Target, a DUF4924 domain-containing protein from Cytophagales: MNIAENKKRNNISEYIIHMYQTEDLIRVYNFNMDDVRQYVISHIPVEKEEKEELAKWYEMVMENMKEEGIEERGHLSYVQAYVQELSALSAALKTSDEEFKKIYNTAKPHIEESLKFAQGAVKGEVQVCLNGVYGLLLARMNGRDVPQELMEGINAFGSVLSYLSYKYKEARK

Starting design, a 63-residue minibinder: FDLFDKNGKYSESGLFLAFFIYFFGDRSISSLKEFLKEFGYETDEDIKEFFSKLNELFYEEFR

Modelled complex:
């Protein structure tokens, strides 16, 4: 089992975000497995045997993306199934978990604002949180300061995801 | 804040908000590449290096 798949057991939100990164990585490398081997996998600080396992994994992800027709945009359906599970968990915890209610109430105005801007293109509150955190990760790589009002919302999204991932892991013990 | 400045260019906060709106909307990799140019990633090689470094950071926590 490779490192990326191990993250699924420990932090489902980090796994989902890594899959989003992987989808975009494959897209920018134009689904060229030789270039992914040479310029991506070669730099991963793992042993030779793990690099071959990763190479097989990247090839499988590429094939799945082609099969689903998401070369230009979208997410793998098996990744989105976890988003649906987290969405169901969020709905349940909003009415039954006092700590989650506090976390959600802080995030709620930011989620609503984001859904309004998306005008129906994004379906679900958990998807908003994932998109925001992934978007921040991409934005911060340029070294620029993100405006504070945006950071407050994205930090709240991160707290929602962290709590959901914690509860998700508990439920699978 | 204002989304655009007086010249019709994105304000600083407007640029980041537009970036997040693209992640909430019907985003394509081509649209993402166009927004990365606003952050200085102008060539295909710049964009490849961006994602390769981001990927490398993910795996560094397992060293």
């Amino acid at each position: 089992m490779n490192i990326a798949e191990n993250k699924k057991r420990n932090n489902i939100s980090e796994y989902i975000i890594h899959m989003y990164q992987t989808e975009d990585l494959i897209r920018v490398y134009n689904f060229n497995m030789d270039d992914v081997r040479q310029y991506v996998i070669s730099h991963i600080p793992v042993e030779k045997e793990e690099k071959e396992e990763l190479a097989k994994w990247y090839e499988m992800v590429m094939e799945n993306m082609k099969e689903e027709g998401i070369e230009e945009r979208g997410h793998l359906s098996y990744v989105q199934a976890y988003v649906q599970e987290l969405s169901a968990l969020s709905a349940a915890l909003k009415t039954s978990d006092e700590e989650f209610k506090k976390i959600y109430n802080t995030a709620k105005p930011h989620i609503e604002e984001s859904l309004k801007f998306a005008q129906g293109a994004v379906k679900g509150e958990v998807q908003v949180c994932l998109n925001g955190v992934y978007g921040l990760l991409l934005a911060r790589m340029n070294g620029r300061d993100v405006p504070q009002e945006l950071m407050e919302g994205i930090n709240a999204f991160g707290s929602v995801l962290s709590y959901l991932s914690y509860k998700y892991k508990e439920a699978r013990k | 804040f204002d989304l655009f400045d007086k010249n019709g260019k994105y304000s600083e906060s407007g640029l980041f908000l537009a970036f997040f709106i693209y992640f909430f909307g019907d985003r394509s990799i081509s649209s993402l590449k166009e927004f990365l140019k606003e952050f200085g990633y102008e060539t295909d090689e710049d964009i490849k290096e961006f994602f390769s470094k981001l990927n490398e950071l993910f795996y560094e926590e397992f060293r």

The site was mostly helical. The binder's first helix lay along target G135, L138 and L150, its second reached target V28, E72 and N142, and its third ran past target L25 and M141 toward I3 and K7. All structures and outcomes here come from computer prediction, and real binding may differ. Substitutions always refer to the binder, and each step was built on and compared with the best design so far.

## Step 1: K48I+F62D

In helix 3, K48 lay against target V28 and Y29, and F62 against target I3 and K7. The variant was a poorer predicted binder and was dropped. I48 kept the same partners, while D62 had no lasting contact, so losing the nonpolar side chain at 62 was the likelier cause.

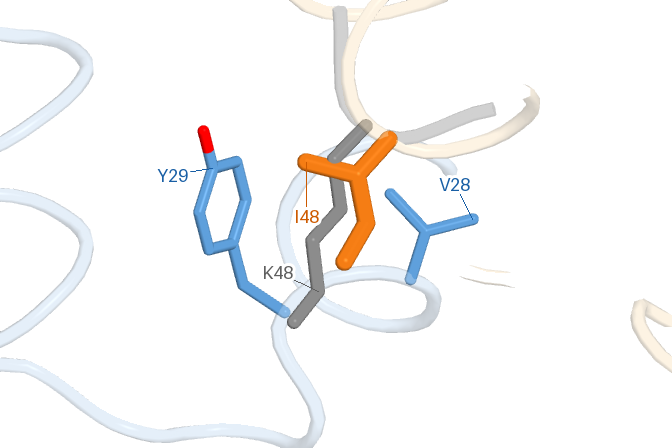
K48I beside target V28 and Y29, with the old side chain gray, the new one orange and target residues blue. Throughout, dashed lines are the polar contacts of just the one model drawn; a bond that most other predictions lack is treated as absent in the text.

## Step 2: G25K+E60R+F62L

G25, ending helix 1, only grazed target A121 and V122. E60 brushed target P45, and F62 touched target I3 and K7. Predicted affinity increased, and all three substitutions were kept. K25 reached target Q119, R60 rested on target P45, and L62 preserved the phenylalanine's contacts. The longer side chains at 25 and 60 may have filled unused space, though their effects were not separated.

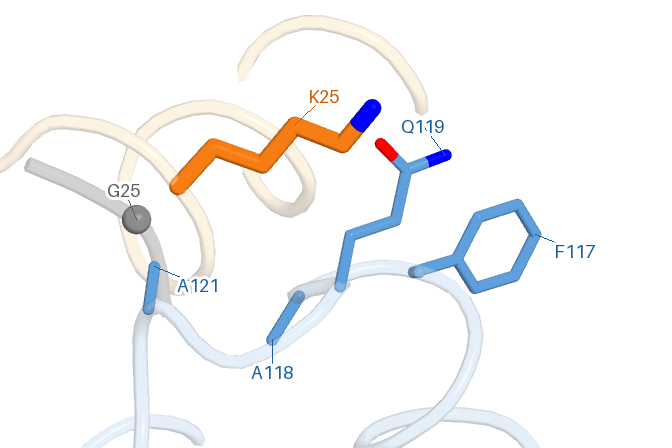
G25K with target F117, A118, Q119 and A121.

## Step 3: I29L+F39W

In helix 2, I29 touched target D24, R27, V28 and E72, while F39 met target N142 and R144. The modelled interface improved, and both were carried forward. L29 lost the packing on target D24 and E72 but still hydrogen-bonded to E72 through its backbone. W39 added target A139 and a backbone hydrogen bond to R144. The broader ring plausibly helped, but either change could have been responsible.

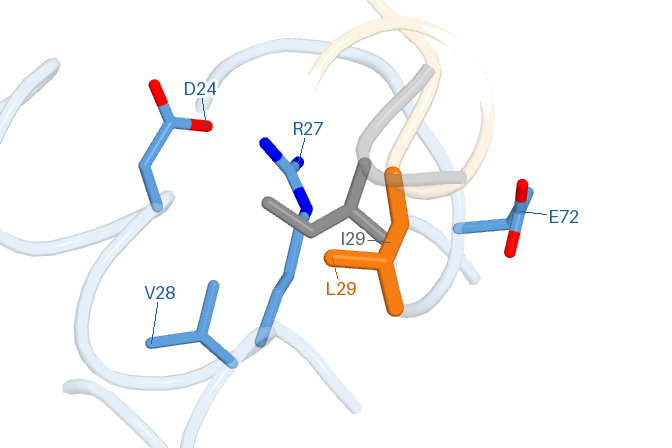
I29L with target D24, R27, V28 and E72.

## Step 4: F19H+E56H

F19 in helix 1 sat over target G135, and E56 in helix 3 against target H43. The pair was predicted to weaken binding sharply and was discarded. H19 moved to target L138, and H56 to target P45. Glycine leaves the helix surface open, and a smaller, more polar ring probably covered it poorly, although E56H may have contributed.

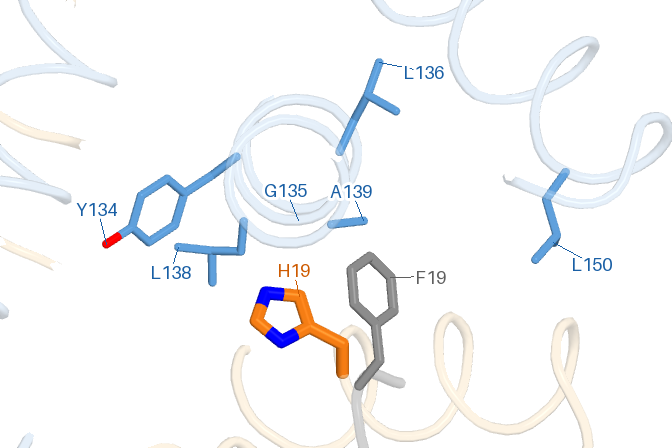
F19H among target Y134, G135, L136, L138, A139 and L150.

## Step 5: F19W

Here F19, resting on target G135, was changed alone. The result was a better predicted binder and became the best design so far. W19 hydrogen-bonded to the backbone of target G135 and extended to L150 and I154. Tryptophan apparently offered both a donor and enough nonpolar surface to span this patch, whereas histidine could offer only the donor.

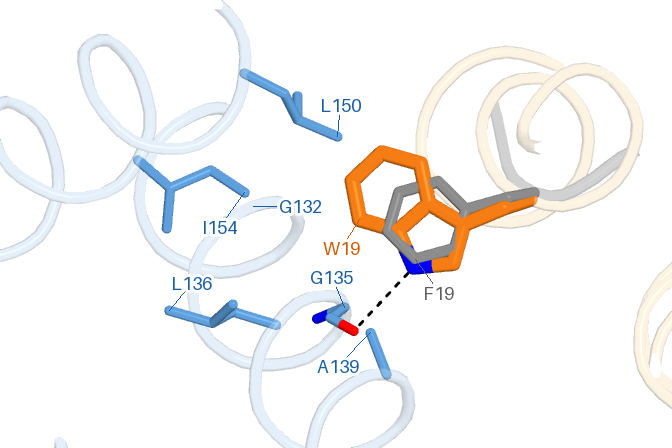
F19W among target G132, G135, L136, A139, L150 and I154.

## Step 6: F16V+Y22K+L62V

F16 contacted target R144, V146, P147 and L150, Y22 hydrogen-bonded to target D24, and L62 touched target I3 and K7. Predicted affinity decreased steeply, so none was kept. V16 held only target V146 and P147, and neither K22 nor V62 found a stable partner. Valine was probably too short, and lysine's charge did not secure a link to the aspartate.

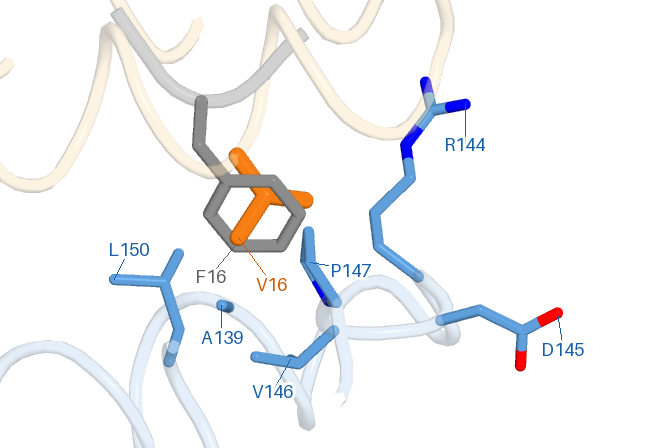
F16V with target A139, R144, V146, P147 and L150.

## Step 7: D26Y+E56D

D26, in the loop after helix 1, formed a salt bridge with target R73, and E56 leaned on target H43. The modelled interface deteriorated badly, and the pair was rejected. Y26 made no consistent contact, and the shorter D56 hardly reached the histidine. Losing the charge pair is a plausible explanation, though it was not tested alone.

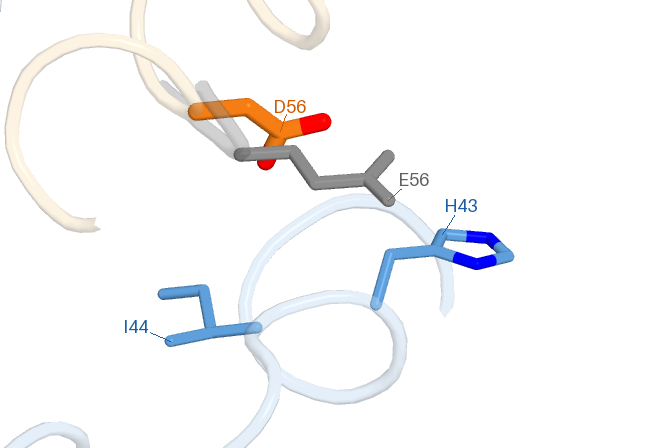
E56D beside target H43 and I44.

## Step 8: E12D+Y59R

E12 had no regular partner, while Y59 in helix 3 lay on target I44 and L54. This design was a poorer predicted binder and was set aside. D12 stayed unengaged, and R59 traded target L54 for I3. A charged group probably suited this hydrophobic patch less well than a ring.

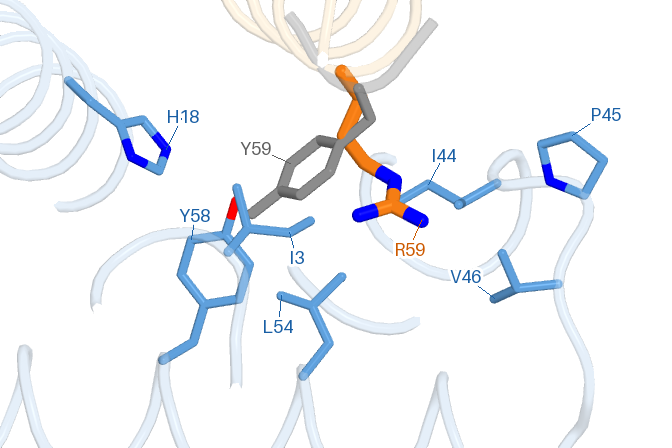
Y59R with target I3, H18, I44, P45, L54 and Y58.

## Step 9: F23V+E56L+Y59D

F23 in helix 1 covered target N131, Y134, G135 and L138. E56 touched target H43, and Y59 target I44 and L54. These substitutions were predicted to weaken binding greatly and were not retained. V23 kept only target N131, and D59 scarcely met target I44. L56 gained that isoleucine, but the loss of both aromatic rings likely outweighed it.

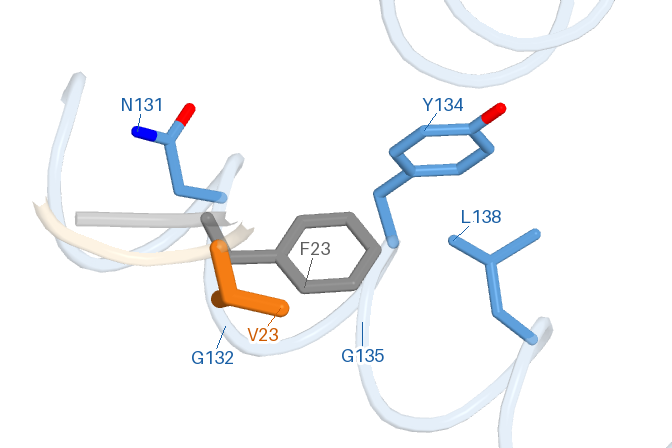
F23V with target N131, G132, Y134, G135 and L138.

## Step 10: E12M+K53F+L54A

E12 was still unengaged, K53 touched target M141, and binder L54 met target Q21, L137, L138 and M141. Predicted affinity was essentially unchanged, and the earlier design stayed. M12 reached target L150, F53 only skimmed target M141, and A54 retained just that methionine. Either the leucine mattered less than its contacts suggested, or gains elsewhere offset its loss.

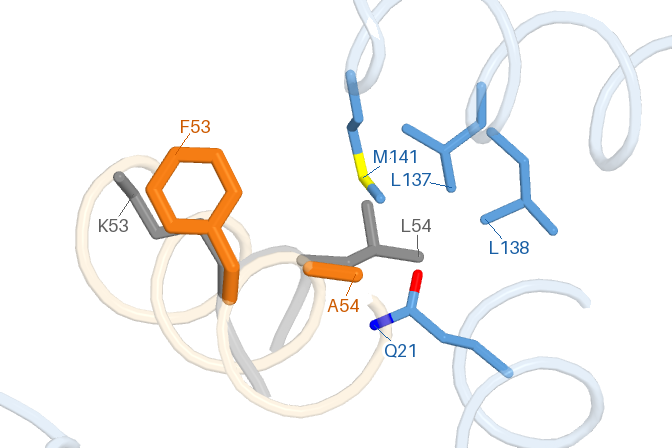
L54A and K53F with target Q21, L137, L138 and M141.

## Step 11: R27W

Binder R27, in the loop before helix 2, hydrogen-bonded to target N131. Replacing it gave a much poorer predicted binder, which was dropped. W27 touched target Y20, H75, N131 and Y134, but the hydrogen bond disappeared and binder W19 lost target L150 and I154. The bulky ring may have unsettled helix 1 despite its own extra contacts.

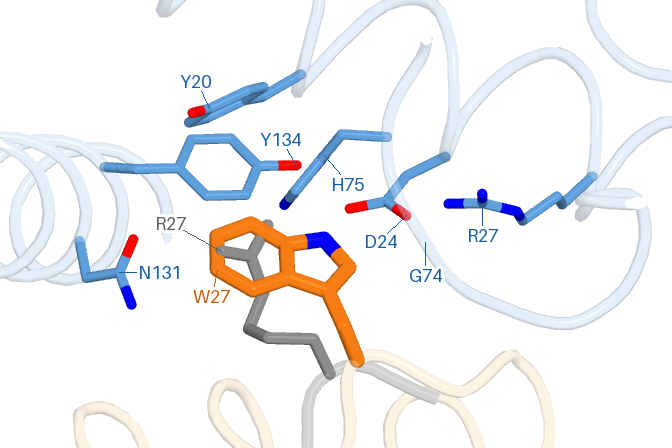
R27W with target Y20, D24, H75, N131 and Y134.

## Step 12: E12V+R27Y+Y41F

E12 lacked a partner, binder R27 hydrogen-bonded to target N131, and Y41, in the next loop, to target N142. The modelled interface deteriorated markedly, and all three were discarded. V12 stayed free, Y27 preserved the bond, and F41 still touched target N142 but lacked the hydroxyl. That hydroxyl may have mattered, as may arginine's charge or flexibility, which neither aromatic replacement supplied.

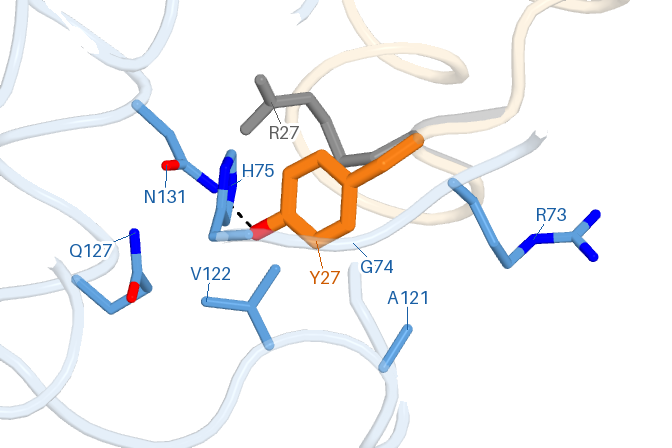
R27Y with target R73, H75, A121, V122, Q127 and N131.

## Step 13: F24Q

F24 in helix 1 nestled against target S114, F117, V128 and N131. Predicted affinity decreased, and phenylalanine stayed. Q24 hydrogen-bonded to target N131 and the V128 backbone but lost F117. The new bonds apparently did not repay the loss of aromatic packing.

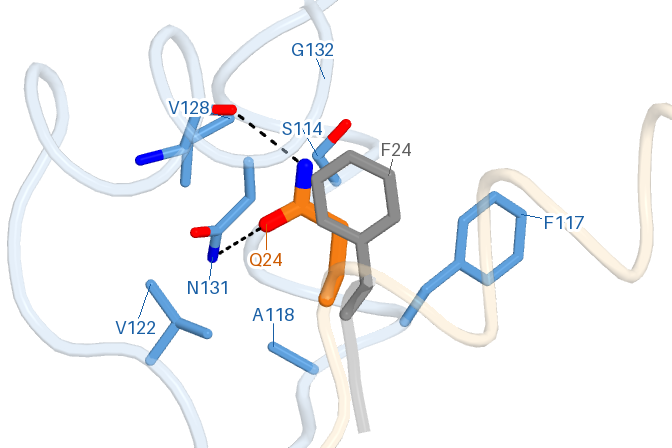
F24Q with target S114, F117, A118, V128 and N131.

## Step 14: F50Y+K53I+L62M

F50 touched target L138, M141 and N142, K53 target M141, and L62 target I3 and K7. The modelled interface was about as good as before, and the changes were not adopted. Y50 exchanged target N142 for a hydrogen bond to the L138 backbone, while I53 and M62 kept their partners. These positions seemed to tolerate side chains of comparable size.

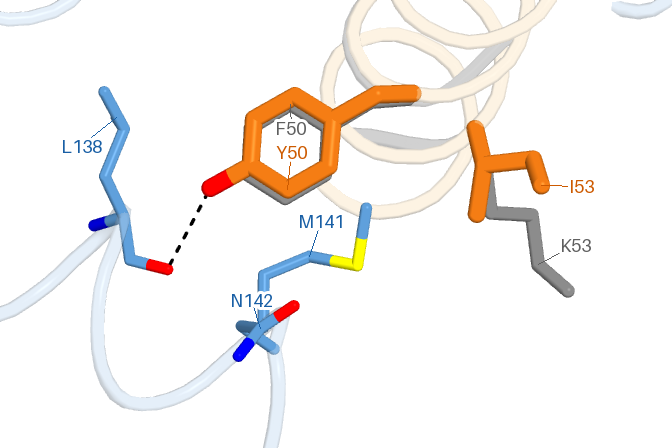
F50Y and K53I with target L138, M141 and N142.

## Step 15: K25D

By this point, K25 lay on target F117 and hydrogen-bonded to its backbone and to target Q119. The substitution was predicted to weaken binding severely and was rejected. D25 just grazed target A121, the binder shifted position, and its W19 left target G135. Short, acidic aspartate presumably could neither reach as lysine did nor donate its hydrogen bonds.

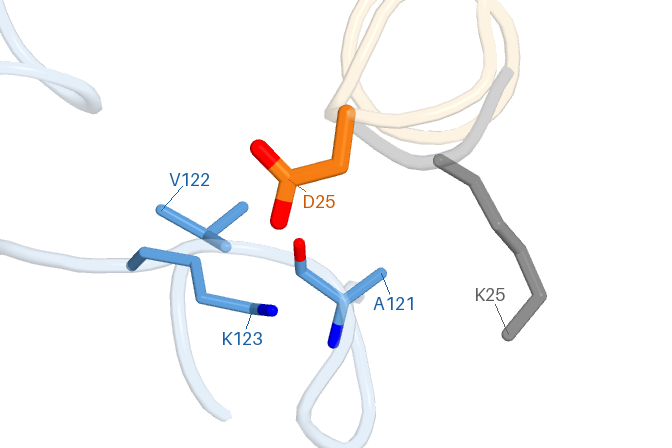
K25D near target A121, V122 and K123, with the old binder laid onto the new pose.

## Step 16: W39Y+Y41S+R60L

W39 touched target A139, N142 and R144, Y41 packed against and hydrogen-bonded to target N142, and R60 met target P45. This variant was a far poorer predicted binder and was not kept. Binder Y39 lost the backbone bond to target R144, S41 kept its bond without the packing, and L60 still met the proline. Thinner coverage around target N142 may explain it, although binder K25 also lost its hydrogen bonds.

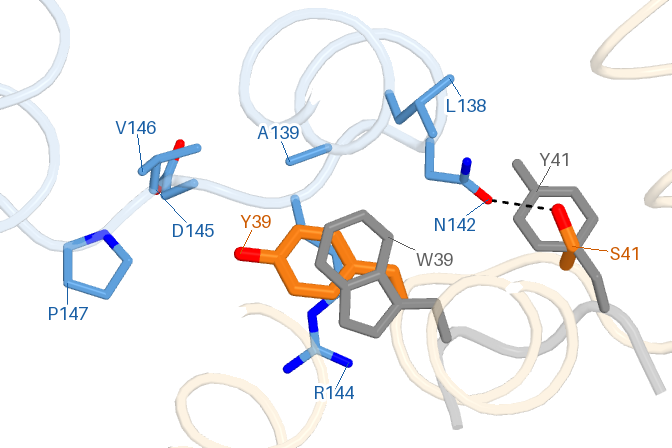
W39Y and Y41S with target L138, A139, N142 and R144.

## Step 17: F20L

F20 in helix 1 bridged target F117 and L150. Predicted affinity decreased dramatically, and the phenylalanine was retained. L20 merely brushed target N131 and G132, and neighbouring W19 lost target L150. Hydrophobicity alone seemed insufficient without the ring's reach and flat face.

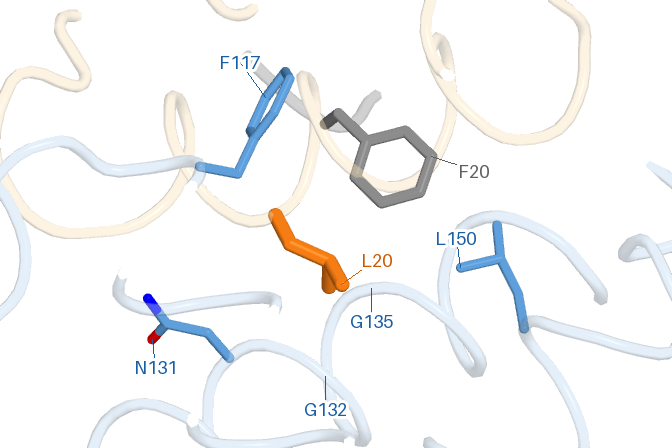
F20L with target F117, N131, G132, G135 and L150.

## The final design

The best design overall came from step 5 and carried F19W+G25K+I29L+F39W+E60R+F62L. It was a far better predicted binder than the start, with a confidently modelled interface.

Final sequence: FDLFDKNGKYSESGLFLAWFIYFFKDRSLSSLKEFLKEWGYETDEDIKEFFSKLNELFYRELR

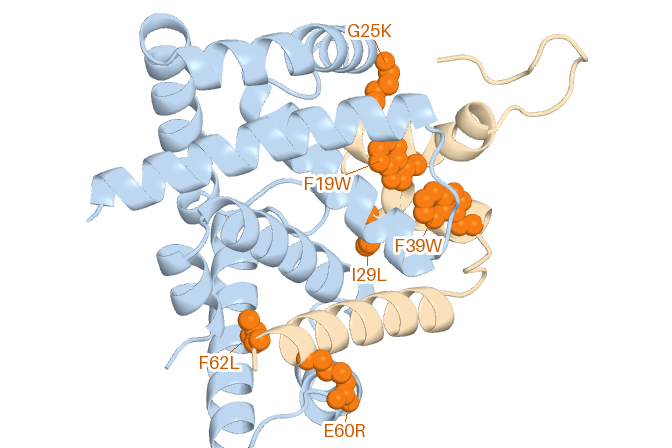
The final complex, with the target pale blue, the binder pale orange and side chains that differ from the start as orange spheres.

## What the target wants

The predictions favor an aromatic face on helix 1: tryptophan at 19 over target G135, L150 and I154, and phenylalanines at 20 and 24 against target F117. They also favor a long hydrogen-bond donor at 25, as lysine was, and arginine at 27 near target N131. Single substitutions support each of these.

Combined changes give weaker support for binder F16 and F23, an acid at 26 facing target R73, large rings at 39 and 41 around target N142, tyrosine at 59 on target I44 and L54, and a sizeable nonpolar residue at 62. Binder positions 50, 53 and 54 looked more forgiving.

The predictions argue against shrinking the helix 1 rings or making them polar, and against aspartate at 25, aromatics at 27, or charge at 59 and 62. Extra contacts or hydrogen bonds did not help when existing hydrophobic packing was lost in exchange.